The target is ClpS, the ATP-dependent Clp protease adapter protein of Helicobacter pylori.

Target sequence: MKMHQIPTPTMSQVIMLNDSITTAEFMVSALRDFFDKPLEEAQKLMLSIHRDGDGVCGVYPYEIAIYKAVCVRDKARARFPLRLMVQEVK

Starting nanobody, numbered sequentially along the chain: EVKLVESGGGLVQPGGSLRLSCAASGFTTSIAVMGWYRQTPGKQRDLVADIIGSRGTIYGDSVKGRFTISRDNTKNTVYLQMNSLKPEDTAVYYCAAATPLDITEPYWGQGTQVTVSS

Co-folded model of the target and the binder:
């Protein structure tokens, strides 16, 4: 019987970018619905994204991070130019 | 140079099937998501299907159960199997691919026409 090693999953952060069109209400709802933020935390994060230009929505295994970012993109695309990035955490 | 090349479009009768292919080349980083979008004149491009990694799929509501997206990572190729086609599926179908550096700004193919008509 051979032991094999399972590689450590690559962890990635989802980054949400501020823009002048996407509403605070949409950003908060996305943070709650897709990134599991409680309401108060989502509101604080939205404000910090607005202030700082971007913010980290959460940290996940790579494919999960991509899936979450795509879900937000697809919900926003008819209404808002919301941009998201996925970046490996080192 | 990044290139997305679609093929497989054409004219088909209602109830018929088509298989679209999209080959990606020129990417220097991984492709995070590939997918298919469609557009009729005067409207924005609508999601048909996305495929993420090895197993994540998302479908537009009007195509669930009829269309299947798949991916051959050895060839950087994505496929769309379209069954039970209806006249309402008539559109230009675009392949899209995005990298992790910008999930929201995909690269687009030139589009392939699918026409479903009696």
């Amino acid at each position: 019987m051979k032991m094999h090693q399972i590689p450590t999953p690559t962890m990635s952060q989802v980054i949400m970018l501020n823009d002048s069109i996407t509403t605070a209400e949409f950003m908060v709802s996305a943070l709650r619905d897709f990134f599991d933020k409680p309401l108060e935390e989502a509101q604080k994060l939205m404000l910090s994204i607005h202030r700082d230009g971007d913010g980290v929505c959460g940290v996940y295994p790579y494919e999960i991070a991509i899936y979450k970012a795509v879900c937000v993109r697809d919900k926003a695309r008819a209404r808002f130019p919301l941009r998201l990035m996925v970046q490996e955490v080192k | 140079e990044v290139k997305l090349v679609e093929s497989g479009g054409g004219l088909v009768q209602p109830g018929g099937s088509l298989r679209l292919s999209c080959a990606a080349s020129g990417f220097t980083t991984s492709i995070a998501v590939m997918g298919w979008y469609r557009q009729t004149p005067g409207k924005q491009r609508d999601l048909v299907a996305d495929i993420i990694g090895s197993r994540g799929t998302i479908y537009g509501d009007s195509v669930k159960g009829r269309f299947t997206i798949s991916r051959d990572n050895t060839k950087n190729t994505v496929y769309l199997q379209m069954n039970s086609l209806k006249p309402e599926d008539t559109a230009v179908y675009y392949c899209a691919a995005a990298t992790p550096l910008d999930i929201t700004e995909p690269y687009w193919g030139q589009g392939t026409q699918v026409t479903v008509s009696s």

All structures and binding effects described here are computed predictions, not laboratory measurements.

## Gly56Tyr

If Gly56Tyr were the only difference from the starting nanobody, would predicted binding remain the same?

Prediction: No, it would increase. Gly56 in the binder's CDR2 has no lasting target contact, whereas tyrosine lies against the target's Glu63 and Tyr67. Its ring probably covers helix surface that glycine leaves bare. This variant becomes the parent, the design on which further mutations are made and judged.

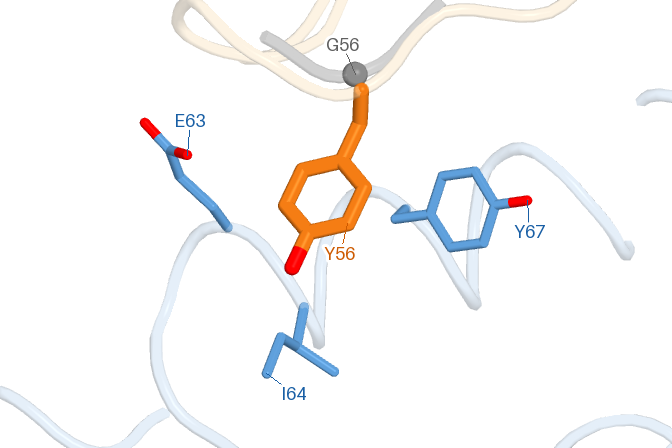
Gly56Tyr is shown with the old residue in gray, the new in orange, and target Glu63, Ile64 and Tyr67 in blue. Each close-up shows one of several predicted models, with close polar atoms joined by dashes; the text counts only contacts that most of the models share.

## Thr29Val/Leu101Pro

Is binding gained or reduced with Thr29Val/Leu101Pro?

Prediction: Neither; it's essentially unchanged, and the parent stays. Binder position 29 in CDR1 makes no steady contact either way. In CDR3, Leu101 only grazes target Met85, while proline rests against it and forms a backbone hydrogen bond with target Val86. The binder's Pro100 loses its own bond and packing there, so gains and losses may cancel.

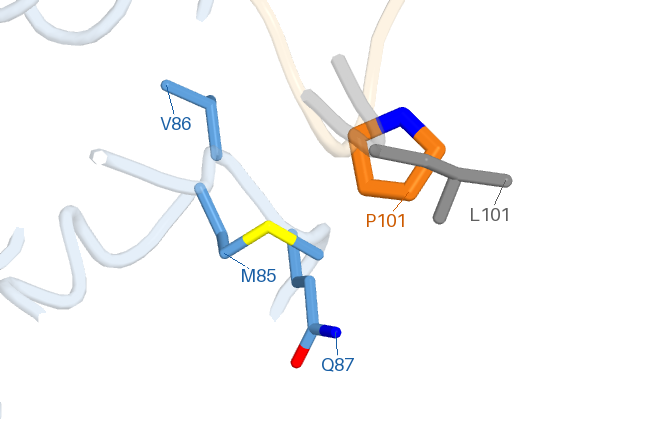
Leu101Pro is shown with target Met85, Val86 and Gln87.

## Ile52Tyr/Pro100Ser

Would the Ile52Tyr/Pro100Ser variant bind better or worse than the parent?

Prediction: Far worse, so the parent stands. Binder Ile52 sits against the target's Glu63, Ile66, Tyr67 and Val70, and binder Pro100 against its Tyr62 and Val86. The variant cannot be placed reliably, leaving no new contacts to interpret. Losing proline's rigid, nonpolar ring may hurt, but either mutation could be responsible.

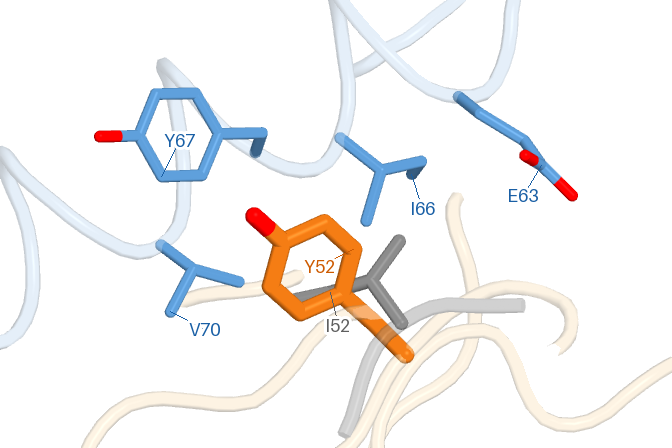
Ile52Tyr is shown with target Glu63, Ile66, Tyr67 and Val70.

## Tyr56Trp/Pro100Ile

What's the binding verdict on Tyr56Trp/Pro100Ile?

Prediction: Unfavorable, with much weaker binding expected, and neither mutation is kept. Tryptophan retains tyrosine's packing, reaches target Ile64 and hydrogen-bonds to target Glu63. Isoleucine preserves proline's contacts with target Tyr62 and Val86. These contacts don't explain the drop, although elsewhere the binder's Ile52 and Ile103 lose packing against the target's Tyr67 and Leu84, respectively.

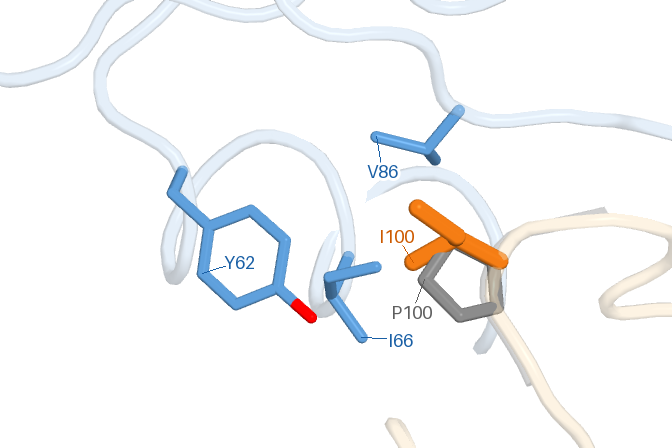
Pro100Ile is shown with target Tyr62, Ile66 and Val86.

## Ala32Trp/Ser54His

Does Ala32Trp/Ser54His raise binding?

Prediction: It doesn't; it lowers computed binding sharply, and the parent stays. The binder's small Ala32 in CDR1 nestles against target Ile66, while its Ser54 in CDR2 just brushes target Glu63. No dependable complex emerges for the variant. Tryptophan may be too large for alanine's space, though histidine's effect is not separated out.

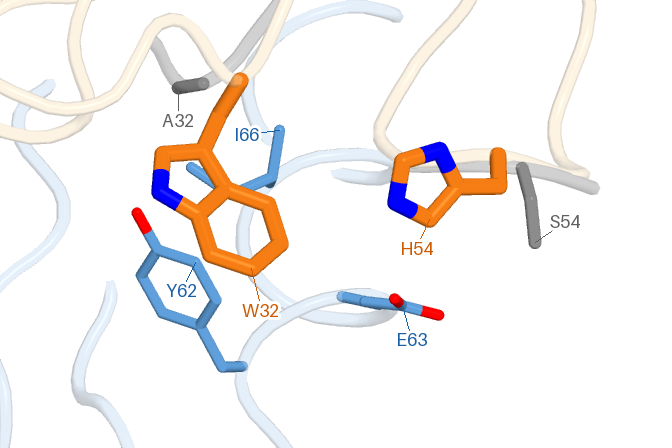
Ala32Trp/Ser54His is shown with target Tyr62, Glu63 and Ile66.

## Pro100Phe

If Pro100Phe were the only difference from the parent, would binding remain the same?

Prediction: No, it would decrease, so proline stays. Phenylalanine keeps the packing and backbone hydrogen bond with target Val86 but loses target Tyr62. Nearby, binder Ile103 gives up its packing and backbone bond with target Leu84. This suggests that proline helps shape CDR3 to lie along the target's strand.

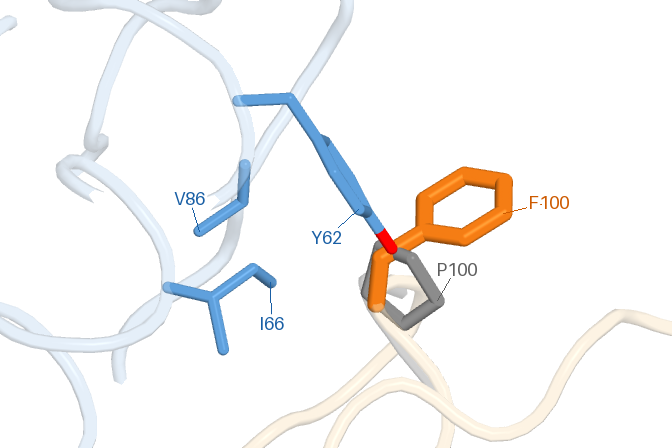
Pro100Phe is shown with target Tyr62, Ile66 and Val86.

## Val33Leu/Ile103Asp

Is binding gained or reduced with Val33Leu/Ile103Asp?

Prediction: Greatly reduced, and both mutations are dropped. In the parent, Val33 of CDR1 touches target Val70, and Ile103 of CDR3 tucks against target Ala69, Val70 and Leu84. The variant's position on the target is uncertain. Placing a charged aspartate on that hydrophobic patch is a likely penalty, and the larger leucine might add crowding.

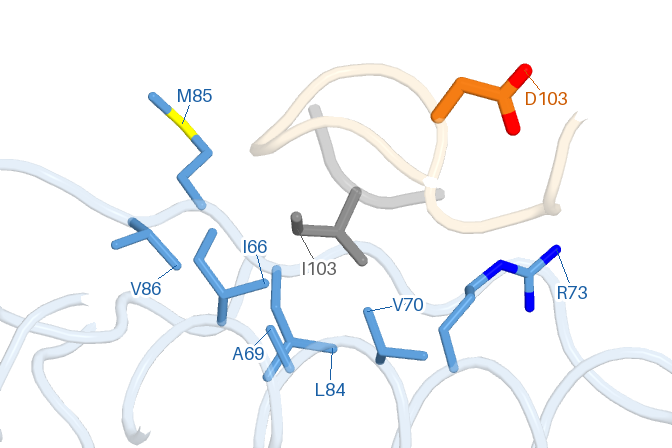
Ile103Asp is shown with target residues including Ala69, Val70, Arg73 and Leu84.

## Asp50Val/Pro100Tyr

What's the binding verdict on Asp50Val/Pro100Tyr?

Prediction: Unfavorable, with far weaker modelled binding, so the parent holds. Binder Asp50 in CDR2 forms a salt bridge with target Arg73, despite lying near the like-charged target Asp74. Valine cannot make that bridge, and tyrosine replaces the proline resting on target Tyr62 and Val86. Both could matter, but no trustworthy arrangement is available to show how.

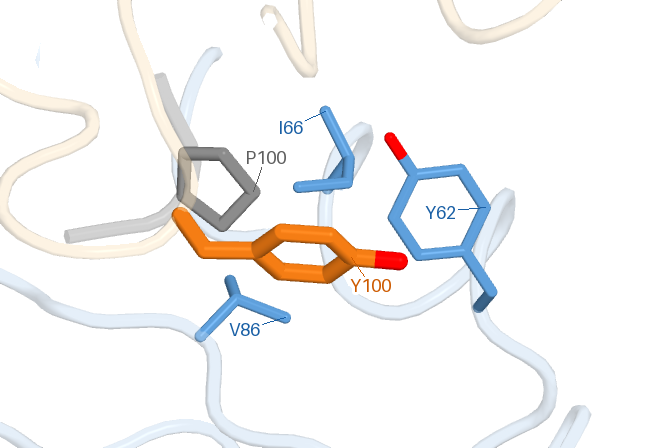
Pro100Tyr is shown with target Tyr62, Ile66 and Val86.

## Ile58Met/Asp102Asn

Would the Ile58Met/Asp102Asn variant bind better or worse than the parent?

Prediction: Neither; about the same, and the parent is retained. In CDR2, methionine keeps isoleucine's contact with target Tyr67 and adds target Val70. In CDR3, neutral asparagine still touches target Arg83 but forfeits aspartate's salt bridge. Extra packing may offset the lost charge pair, or both changes may matter little.

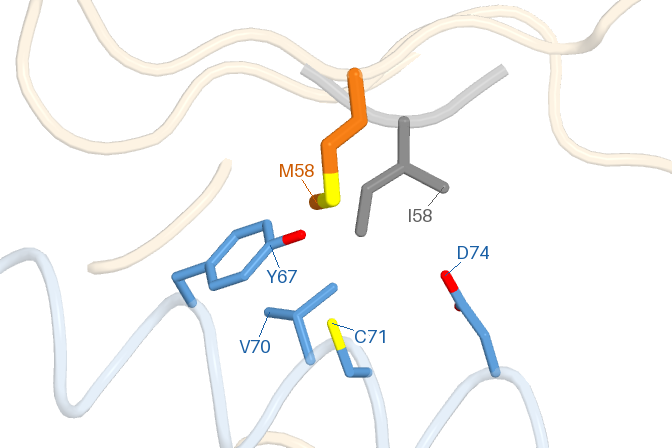
Ile58Met is shown with target Tyr67, Val70, Cys71 and Asp74.

## Leu101Pro/Pro106Glu

Does Leu101Pro/Pro106Glu raise binding?

Prediction: It does, by a large margin, and this variant becomes the parent. Binder Pro106 in CDR3 has no stable target contact, but glutamate forms salt bridges with the target's Arg73 and Arg77. Binder Pro101 again meets target Met85 and takes over the backbone bond to target Val86. In the binder's framework, Tyr37 gains hydrogen bonds to target Asp74 and Arg77, and Gln44 to the backbone of target Ala78.

Since Leu101Pro made little difference alongside Thr29Val, the new charge pairing is the likelier source of the gain, though neither mutation is tested alone.

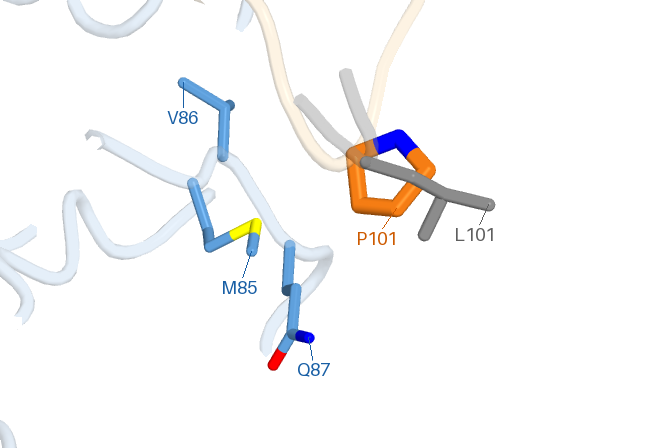
Leu101Pro is shown beside target Met85, Val86 and Gln87.

## Arg55Asn/Pro101Tyr

If Arg55Asn/Pro101Tyr were all that differed from the parent, would binding remain the same?

Prediction: No, it would decrease, so the parent stays. In CDR2, asparagine replaces arginine's salt bridge to target Glu63 with a hydrogen bond. Tyrosine only skims target Met85, where proline sat closely, and the backbone bond with target Val86 returns to binder Pro100. Lost charge attraction and a looser fit along the strand may both contribute.

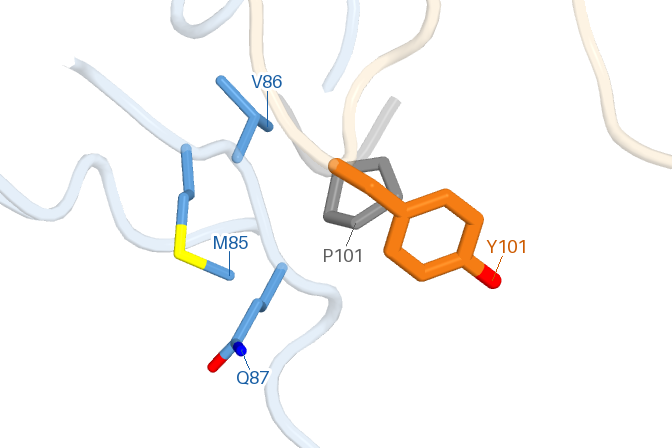
Pro101Tyr is shown with target Met85, Val86 and Gln87.

## Ile52Trp

Is binding gained or reduced with Ile52Trp?

Prediction: Neither; it's about unchanged, and the mutation is not kept. Like isoleucine, tryptophan contacts the target's Ile66 and Tyr67. It loses target Val70 but leans on target Glu63 and hydrogen-bonds to its backbone. The site seems able to accommodate a large ring by trading one contact for another.

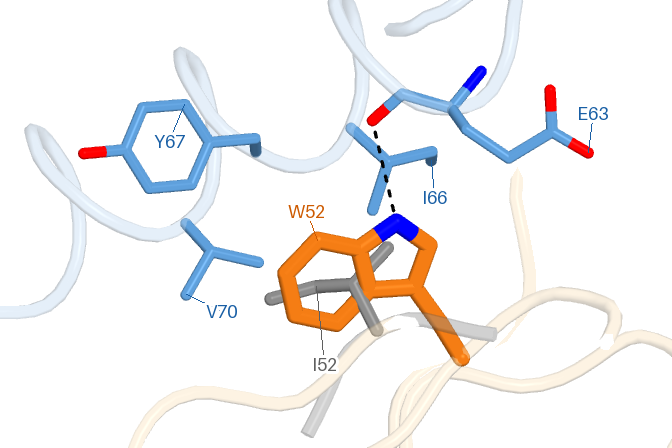
Ile52Trp is shown with target Glu63, Ile66, Tyr67 and Val70.

## Pro101Gln

What's the binding verdict on Pro101Gln?

Prediction: Unfavorable, with weaker binding expected, so proline remains. Glutamine makes only glancing contact with the target's Leu84 and Met85, and the backbone bond with target Val86 shifts to binder Pro100. The binder's framework also loses hydrogen bonds to target Asp74 and Ala78. This single mutation indicates that Pro101 matters in this parent, perhaps by holding the loop against the strand.

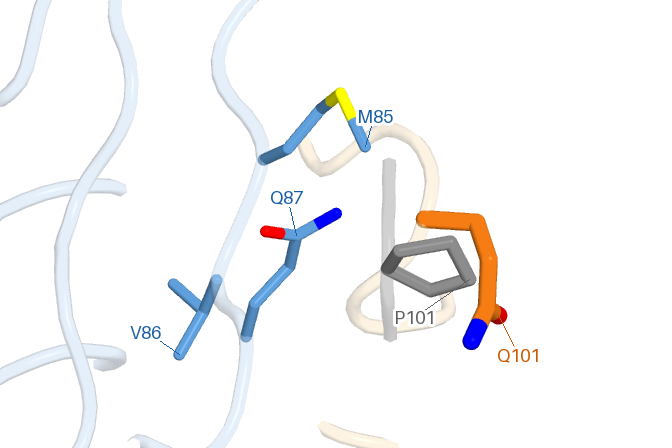
Pro101Gln is shown with target Met85, Val86 and Gln87.

## Ile52Val/Glu105Asp

Would the Ile52Val/Glu105Asp variant bind better or worse than the parent?

Prediction: Slightly better, and both mutations are kept. The smaller valine preserves contact with the target's Ile66, Tyr67 and Val70 and adds its Glu63. Binder position 105 in CDR3 has no steady partner with either acid, and binder Gln44 lets go of target Ala78. The contacts don't clearly explain this small gain or assign it to either mutation.

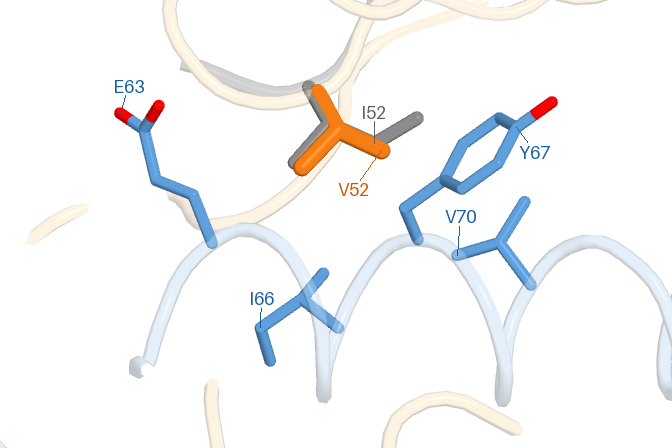
Ile52Val is shown with target Glu63, Ile66, Tyr67 and Val70.

## Ile103Glu/Thr104Leu

Does Ile103Glu/Thr104Leu raise binding?

Prediction: It doesn't; computed binding falls steeply, and the parent stays. Binder Ile103 fits against target Ala69, Val70 and Arg73, binder Thr104 against target Arg73, Arg83 and Leu84, and both hydrogen-bond to that leucine's backbone. Their replacements hardly reach the target. Binder Pro101 loses its bond to target Val86, and the salt bridge with target Arg83 passes from binder Asp102 to Asp105. As with Ile103Asp, a charge probably suits this hydrophobic site poorly, though losing threonine's hydroxyl may also help dislodge the loop.

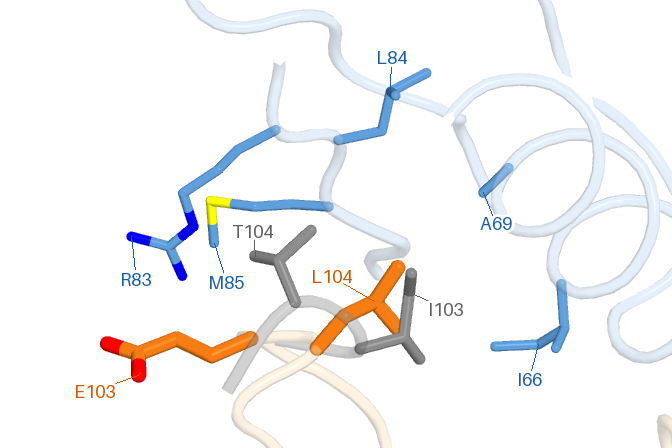
Ile103Glu/Thr104Leu is shown with target Ile66, Ala69, Arg83, Leu84 and Met85, the old binder overlaid on the new pose.

## What does this target want from a binder?

The best design overall carries Ile52Val/Gly56Tyr/Leu101Pro/Glu105Asp/Pro106Glu and is predicted to bind far better than the starting nanobody, with a confidently modelled interface.

Final sequence: EVKLVESGGGLVQPGGSLRLSCAASGFTTSIAVMGWYRQTPGKQRDLVADIVGSRYTIYGDSVKGRFTISRDNTKNTVYLQMNSLKPEDTAVYYCAAATPPDITDEYWGQGTQVTVSS

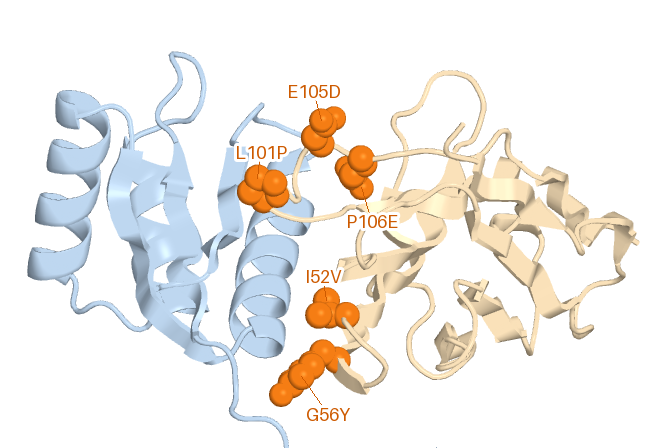
The final complex is shown with the target in pale blue, the binder in pale orange, and side chains that differ from the start as orange spheres.

The predictions favor a CDR3 that hydrogen-bonds to the target's strand backbone at Leu84 and Val86. Prolines suit binder positions 100 and 101, against target Tyr62 and Met85, and single mutations support each. The binder's hydrophobic Ile103 and small, polar Thr104 connect that strand to the neighboring helix.

Along the helix, the predictions favor an aromatic tyrosine at binder position 56, over target Glu63 and Tyr67. Nonpolar side chains at binder positions 32, 33, 52 and 58 cover target Ile66, Tyr67 and Val70, with position 52 accepting valine, isoleucine or tryptophan.

Complementary charges surround this patch in the favored design. Binder Asp50 and Glu106 meet target Arg73, with the glutamate also reaching target Arg77, and binder Arg55 meets target Glu63. The bridge from binder Asp102 to target Arg83 appears more dispensable.

The predictions argue against replacing either proline. They also disfavor an acid at binder position 103, a bulky residue at 32 and removing the charge at 50 or 55, although those cautions rest on paired mutations.